The starting design is a nanobody that sits against a helix and a neighboring strand of its target, a MADS-box protein from flowering plants (Mesangiospermae).

Target sequence: MGRGKVELKRIENKINRQVTFAKRRNGLLKKAYELSVLCDAEVALIIFSNRGKLYEFCSGPSMAKTLERYHRCSYGALELHHQPEIETQRRYQEYLKLKSKVEALQQTQRNLLGEELEHLDVKELEQLERQLDSSLKQIRSNKTQQMLDQLSDLHRKRCCWKLTVS

Starting nanobody: QVQLQESGGGLVQPGGSLRLSCAASGTISDDAPLGWYRQAPGKERELVASIIDEDLIKYAESVEGRFTISRDNVKNTLYLQMNSLKPEDTAMYYCRDYFENSWGQGTQVTVSS

Predicted starting complex, target first:
Amino acid sequence: MGRGKVELKRIENKINRQVTFAKRRNGLLKKAYELSVLCDAEVALIIFSNRGKLYEFCSGPSMAKTLERYHRCSYGALELHHQPEIETQRRYQEYLKLKSKVEALQQTQRNLLGEELEHLDVKELEQLERQLDSSLKQIRSNKTQQMLDQLSDLHRKRCCWKLTVS
Amino acid sequence: QVQLQESGGGLVQPGGSLRLSCAASGTISDDAPLGWYRQAPGKERELVASIIDEDLIKYAESVEGRFTISRDNVKNTLYLQMNSLKPEDTAMYYCRDYFENSWGQGTQVTVSS
Repeated sequence: MGRGKVELKRIENKINRQVTFAKRRNGLLKKAYELSVLCDAEVALIIFSNRGKLYEFCSGPSMAKTLERYHRCSYGALELHHQPEIETQRRYQEYLKLKSKVEALQQTQRNLLGEELEHLDVKELEQLERQLDSSLKQIRSNKTQQMLDQLSDLHRKRCCWKLTVS
Repeated sequence: QVQLQESGGGLVQPGGSLRLSCAASGTISDDAPLGWYRQAPGKERELVASIIDEDLIKYAESVEGRFTISRDNVKNTLYLQMNSLKPEDTAMYYCRDYFENSWGQGTQVTVSS
């Protein structure tokens, strides 16, 4: 228990600190919301407690999109060739390149599955048709070759009776 | 720890109406911002509407005039009245408590003929 007020004061300070954090955190979250609604501001708020618990608010559609906007603004203000943090800038540029490739592949996948075709013109639809036809031909060719390999293997296993008949 | 549970989803024809409810397992602060989000297959989750009180409401542009958000602080329940439903409103709908950074499990809304 310790000796008098020093022990009790430490315990009360920890409890008071926890109550203060929760109250001030919620007040900050409310103000972030009000700012976003009343001033049409895009706001992101990220708070980690001293125990590592995450509290967040994002006025936009997702925190990820707001963070992407933040990164674009931060890196867009700096010239790529003159950055003192070249490694960080290079990693971010690689991230943007990979992200763009992923998004393009996802769009192609949706179109190949017959989704979101209304955004394609006739020429793009014809290109998609040719791509699907080519893929189907490749699938059929591989299927035929596997069946031929199986037939050839079975023929080899029976070769003895064929040679002796004649 | 407050748990959220959505209900009221279902299948409805275009032009129809649905009312979604989000019940909390405990007390929700009157000051807490609450919101409805939706996620269609293959798309990111997007804000539909949010509220603190009647003076602090936000709607997505795509639903303004058709949807109405409200809350009942006595029942600890959040509502979304959805009128003039369109096929593009088809999605899983989630409620959110911003103070707790918590989400419900979702309720499916499907608009098709």

The binder's Pro33 (CDR1), Ser50 and Ile52 (CDR2) gather around Tyr33 on the target helix, while binder Asp31 forms a salt bridge with target Lys30. In CDR3, Phe99 leans on the same helix and Tyr98 meets target Phe57 on the strand. Numbering is sequential along each chain, not by an antibody scheme. All structures and binding effects here are computed, not measured.

## Candidate 1

E54R reverses the charge of a CDR2 residue with no lasting target contact. The change is predicted to be harmless, but gains nothing, so the starting design remains the incumbent. Arg54 finds no steady partner either.

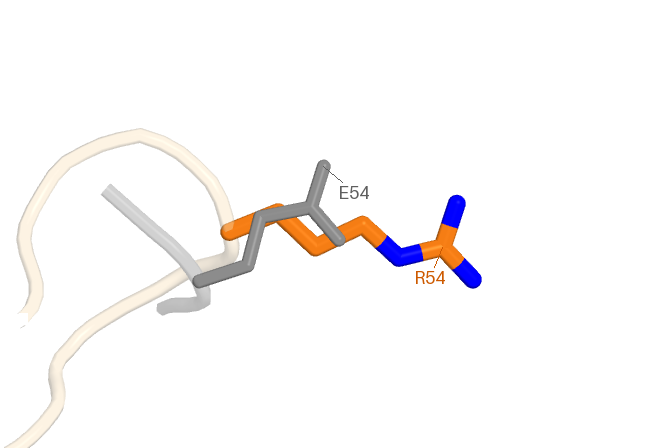
E54R, with the old side chain gray and the new orange; target residues, blue elsewhere, are too distant to appear. Only one of the repeated predictions is pictured each time, with dashes for its possible hydrogen bonds; a bond that most other predictions lack is treated as absent in the text.

## Candidate 2

L56W enlarges a CDR2 residue resting on target Glu34 and Leu38. In CDR3, R96I, Y98F and F99S alter residues that respectively graze target Cys58, meet Phe57, and cover Asn26, Leu29 and Lys30. Predicted affinity falls sharply. No reliable pose emerges, so the cause is unclear.

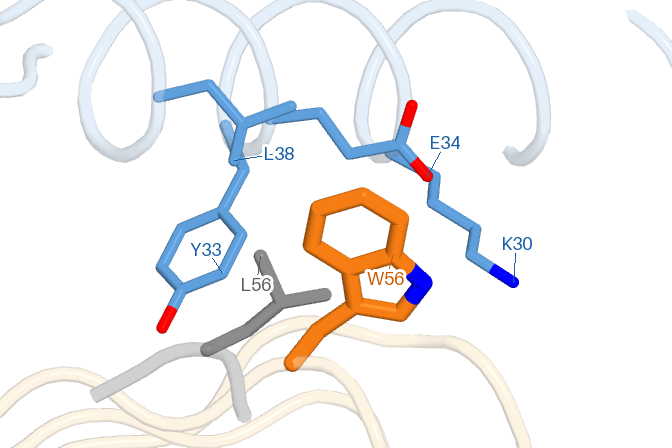
L56W beside target Lys30, Tyr33, Glu34 and Leu38.

## Candidate 3

S50H and I52V alter two residues against target Tyr33, and N101H replaces a CDR3 residue that brushes target Glu56. This scores below the incumbent, with no dependable placement. Histidine may be too bulky where serine hydrogen-bonds to the tyrosine.

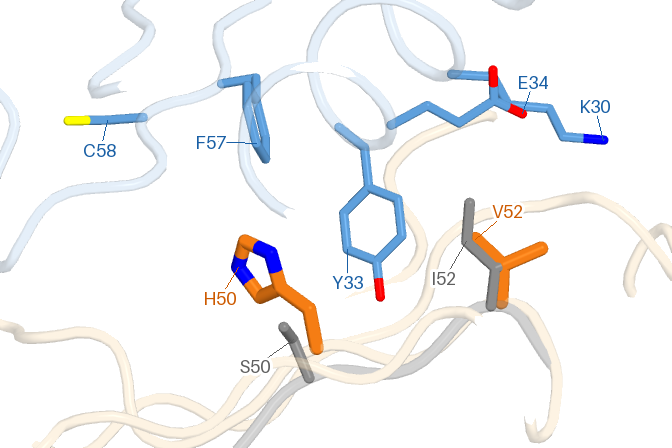
S50H and I52V near target Lys30, Tyr33 and Phe57.

## Candidate 4

N101Q adds one methylene to the residue just reaching target Glu56. The calculation favors it, making this the incumbent. Gln101 lies against target Tyr55 and hydrogen-bonds to the Glu56 backbone, suggesting that the extra length brings its amide to the strand. Binder Lys58 also gains a hydrogen bond to the target's Ser59 backbone, while framework Glu44 loses a salt bridge to target Lys65.

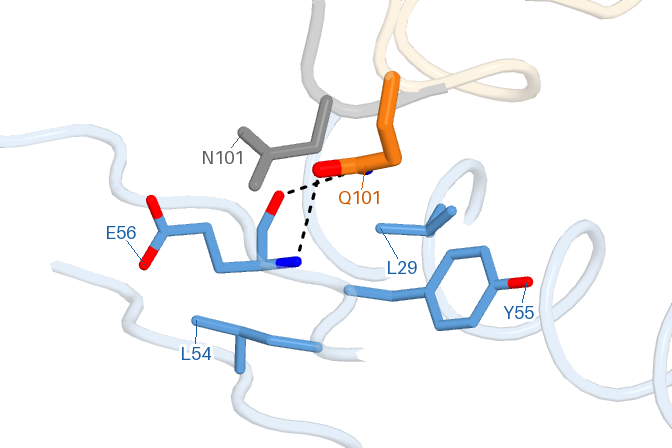
N101Q with target Leu54, Tyr55 and Glu56.

## Candidate 5

S50D, K58W and Y98L replace the binder's partners for target Tyr33, Ser59 and Phe57, respectively. The result scores far below the incumbent and cannot be placed with confidence. Burying a charge beside the target tyrosine is one plausible cost.

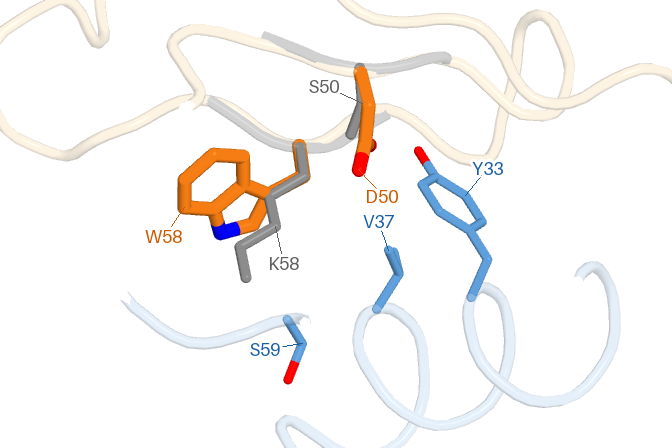
K58W and S50D laid onto the earlier pose, near target Tyr33, Val37 and Ser59.

## Candidate 6

D31L removes the charge paired with target Lys30, L56A trims a side chain covering target Glu34, Val37 and Leu38, and Y98V removes the ring against target Phe57. Together they are predicted to be very harmful. The pose becomes uncertain, perhaps because three supports go at once.

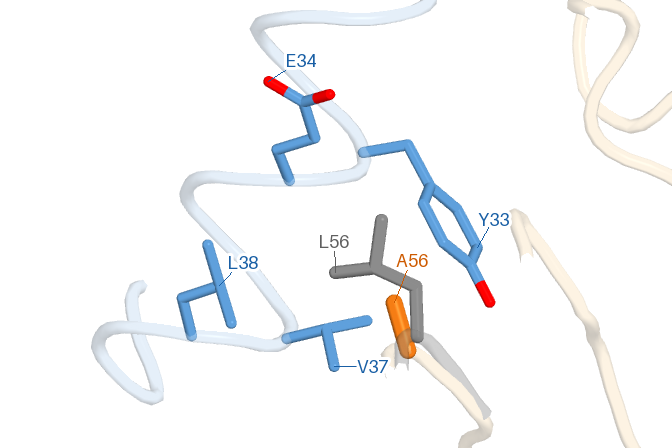
L56A laid onto the earlier pose, facing target Glu34, Val37 and Leu38.

## Candidate 7

A32D adds charge at a CDR1 position without a steady partner, Y98F alters the ring on target Phe57, and Q101S shortens the link to target Tyr55 and Glu56. The set is strongly disfavored by the calculation, and no trustworthy pose results. Serine may fall short of the strand, but its effect is not isolated.

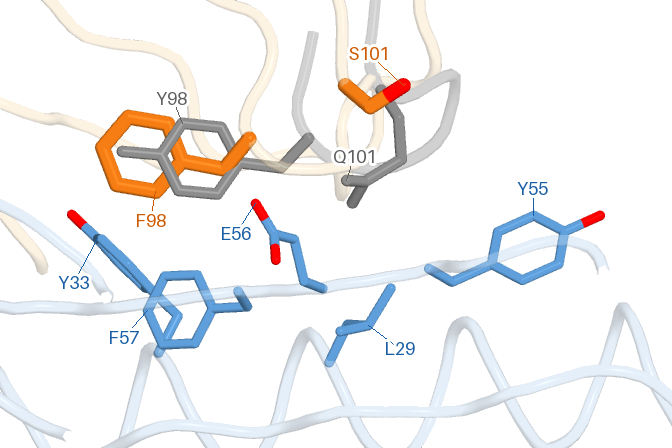
Y98F and Q101S near target Tyr55, Glu56 and Phe57.

## Candidate 8

I51H changes a residue whose backbone bonds to target Tyr33, D55P an unengaged CDR2 position, and F99Y the ring over target Asn26, Leu29 and Lys30. Predicted affinity falls. His51 and Tyr99 preserve the old contacts and Pro55 skims target Val37 and Leu38, leaving the loss unexplained.

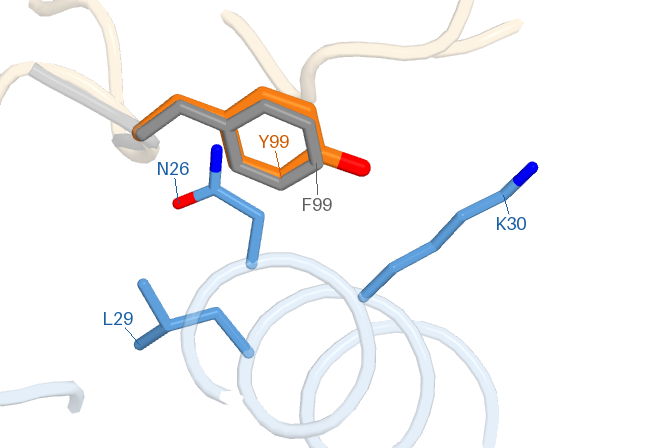
F99Y against target Asn26, Leu29 and Lys30.

## Candidate 9

P33I and I52G reshape two binder residues against target Tyr33, the latter also touching Lys30. E54R returns at its unengaged position, and F99N replaces the ring on the helix. This scores above the incumbent, and all four changes carry forward.

Binder Ile33 spans target Leu29 and Tyr33, while Gly52 hardly reaches the tyrosine. Asn99 hydrogen-bonds to target Asn26 and, through its backbone, Arg25. Binder Asp53 takes over the Lys30 salt bridge, and framework Leu47 gains a backbone hydrogen bond with target Pro61. Less bulk may let the nanobody settle closer.

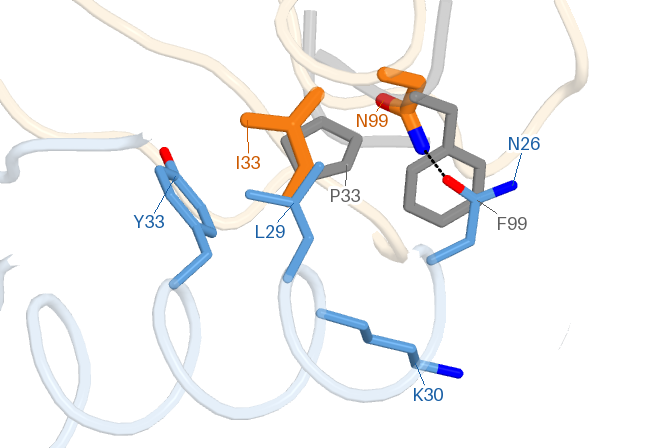
F99N and P33I with target Asn26, Leu29, Lys30 and Tyr33.

## Candidate 10

D53S removes the charge paired with target Lys30, K58N shortens the partner of target Ser59, and E100G strips a CDR3 side chain grazing target Lys53. Predicted affinity holds about level, and the incumbent stays. Ser53 hydrogen-bonds to target Glu34, Asn58 keeps the Ser59 bond, and binder Asp31 resumes the salt bridge, apparently an even trade.

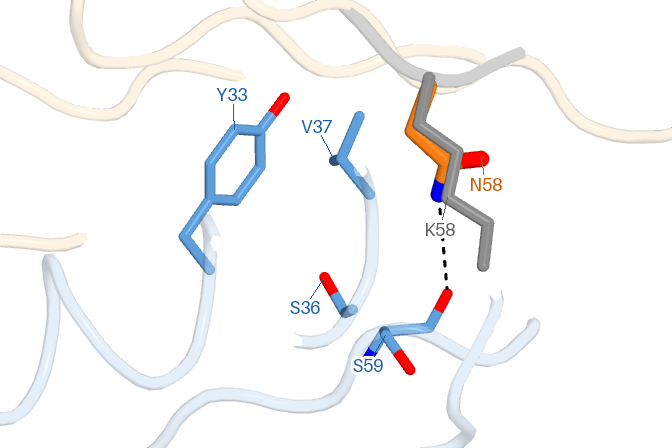
K58N near target Tyr33, Val37 and Ser59.

## Candidate 11

G52I restores the original side chain where glycine only skims target Tyr33. Predicted affinity drops steeply. Ile52 again contacts target Lys30 and Tyr33, but binder Leu47 and Ile51 lose their backbone hydrogen bonds to the target, and Asp53 no longer nestles against Lys30. Isoleucine probably acts as a wedge, making local contacts while holding other residues away.

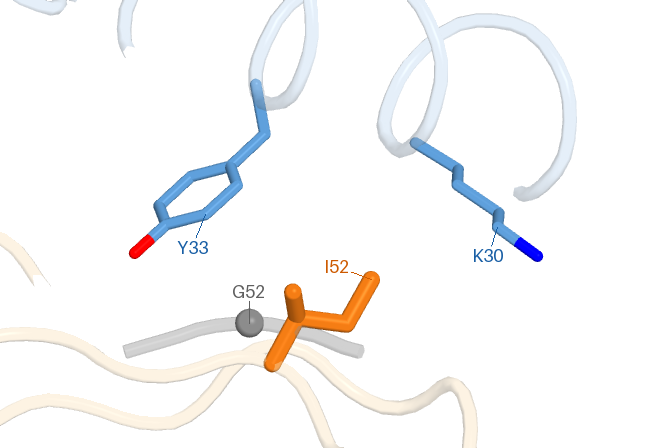
G52I against target Lys30 and Tyr33.

## Candidate 12

I51V and G52D alter neighbors of target Tyr33. L56I reshapes a residue against that tyrosine and target Val37 and Leu38, and Y98D replaces the ring on target Leu29 and Phe57. The candidate scores far below the incumbent, without a convincing pose. Two new carboxylates likely suit this largely hydrophobic surface poorly.

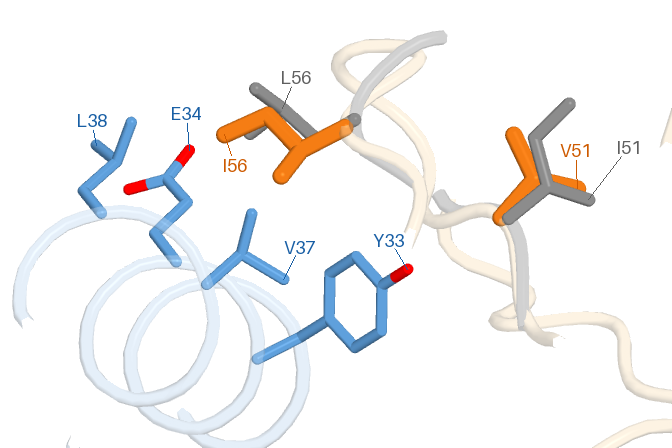
L56I and I51V laid onto the earlier pose, near target Tyr33, Val37 and Leu38.

## Candidate 13

D53S and K58N again replace the partners of target Lys30 and Ser59. They come with R96H, at an arginine that now makes a salt bridge and a hydrogen bond with target Glu56. The combination is predicted to be helpful and becomes the incumbent.

Binder Ser53, Asn58 and Asp31 behave as in candidate 10, while His96 has no stable target contact. The comparison points to R96H, unless E100G masked a benefit earlier. The contacts do not explain the gain.

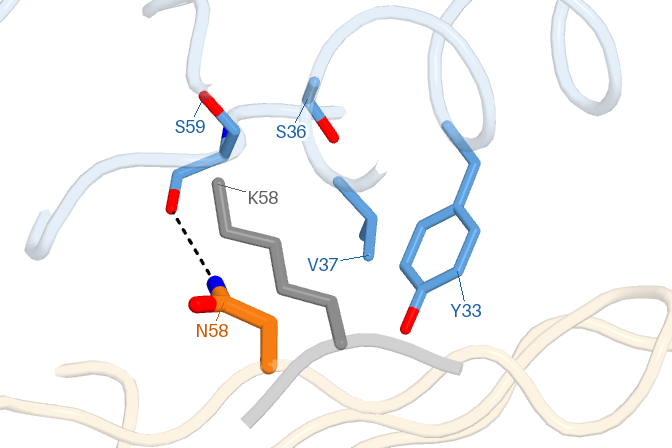
K58N with target Ser36, Val37 and Ser59.

## Candidate 14

G52L adds bulk beside target Tyr33, and S53T alters the partner of target Lys30 and Glu34. N99M and Q101N replace amides bonded to target Asn26 and Glu56, respectively. The calculation disfavors this set. Leu52 contacts the tyrosine, Thr53 disengages, Met99 lies on the helix without hydrogen bonds, and Asn101 bonds to the target's Leu54 backbone instead. Crowding and lost polar contacts could both contribute.

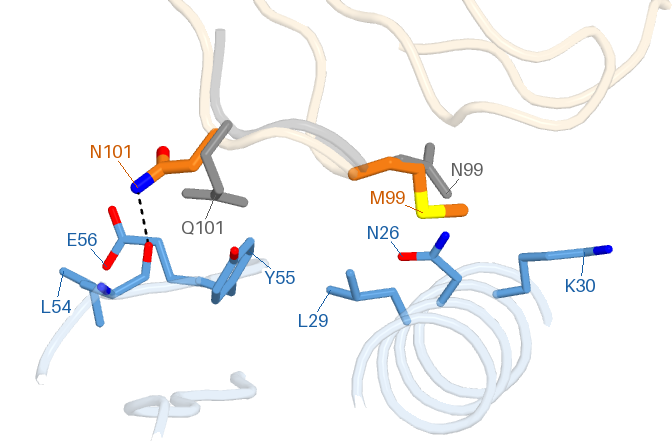
N99M and Q101N near target Asn26, Leu29, Leu54 and Glu56.

## Candidate 15

I51M, S53Y and L56W change CDR2 residues lining the target helix from Lys30 to Leu38, and Y98V shrinks the partner of target Leu29 and Phe57. They are predicted to be harmful together. Trp56 and Val98 keep the same partners, but Met51 and Tyr53 lack the hydrogen bonds to target Tyr33 and Glu34, possibly because CDR2 fits less snugly.

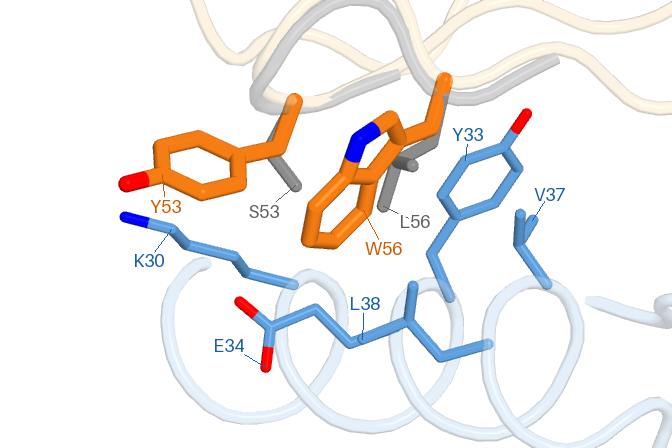
L56W and S53Y along target Lys30, Tyr33, Glu34 and Leu38.

## Candidate 16

I51G and S53Y change residues bonded to target Tyr33 and Glu34, I57F enlarges one brushing target Tyr33 and Val37, and N99S shortens the partner of target Arg25, Asn26 and Leu29. Predicted affinity is essentially unchanged, so the incumbent stands. Ser99 loses the Leu29 contact, but Gly51, Tyr53 and Ser99 all retain their hydrogen bonds, which may explain the tolerance.

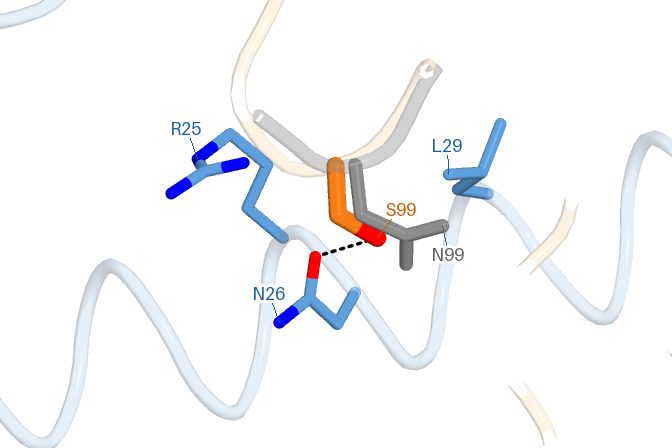
N99S beside target Arg25, Asn26 and Leu29.

## What this target wants

Candidate 13 is the best overall, scoring far above the start with a moderately confident predicted interface. It carries P33I, I52G, D53S, E54R, K58N, R96H, F99N and N101Q.

Final sequence: QVQLQESGGGLVQPGGSLRLSCAASGTISDDAILGWYRQAPGKERELVASIGSRDLINYAESVEGRFTISRDNVKNTLYLQMNSLKPEDTAMYYCHDYNEQSWGQGTQVTVSS

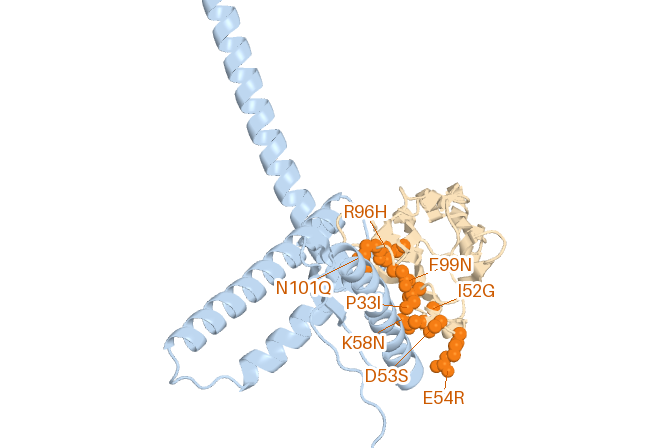
The final complex, with the target pale blue, the binder pale orange and the changed side chains as orange spheres.

The predictions favor a close fit around target Tyr33, with binder Ile33 alongside, hydrogen bonds from Ser50 and the backbones of positions 51 and 56, and glycine at 52. Polar partners surround this center: binder Asp31 for target Lys30, Ser53 and Arg54 for Glu34, Asn58 for the Ser59 backbone, and a small polar residue at 99 for Asn26. Glutamine at 101 reaches the target strand. Gly52 and Gln101 have the firmest support, each from a single-change comparison.

Binder Leu56 covers target Val37 and Leu38, and Tyr98 covers target Leu29 and Phe57. Every candidate replacing either scores lower, though always with other changes present. The predictions thus favor keeping both, and avoiding bulk or negative charge at 50 and 52 and shorter side chains at 101.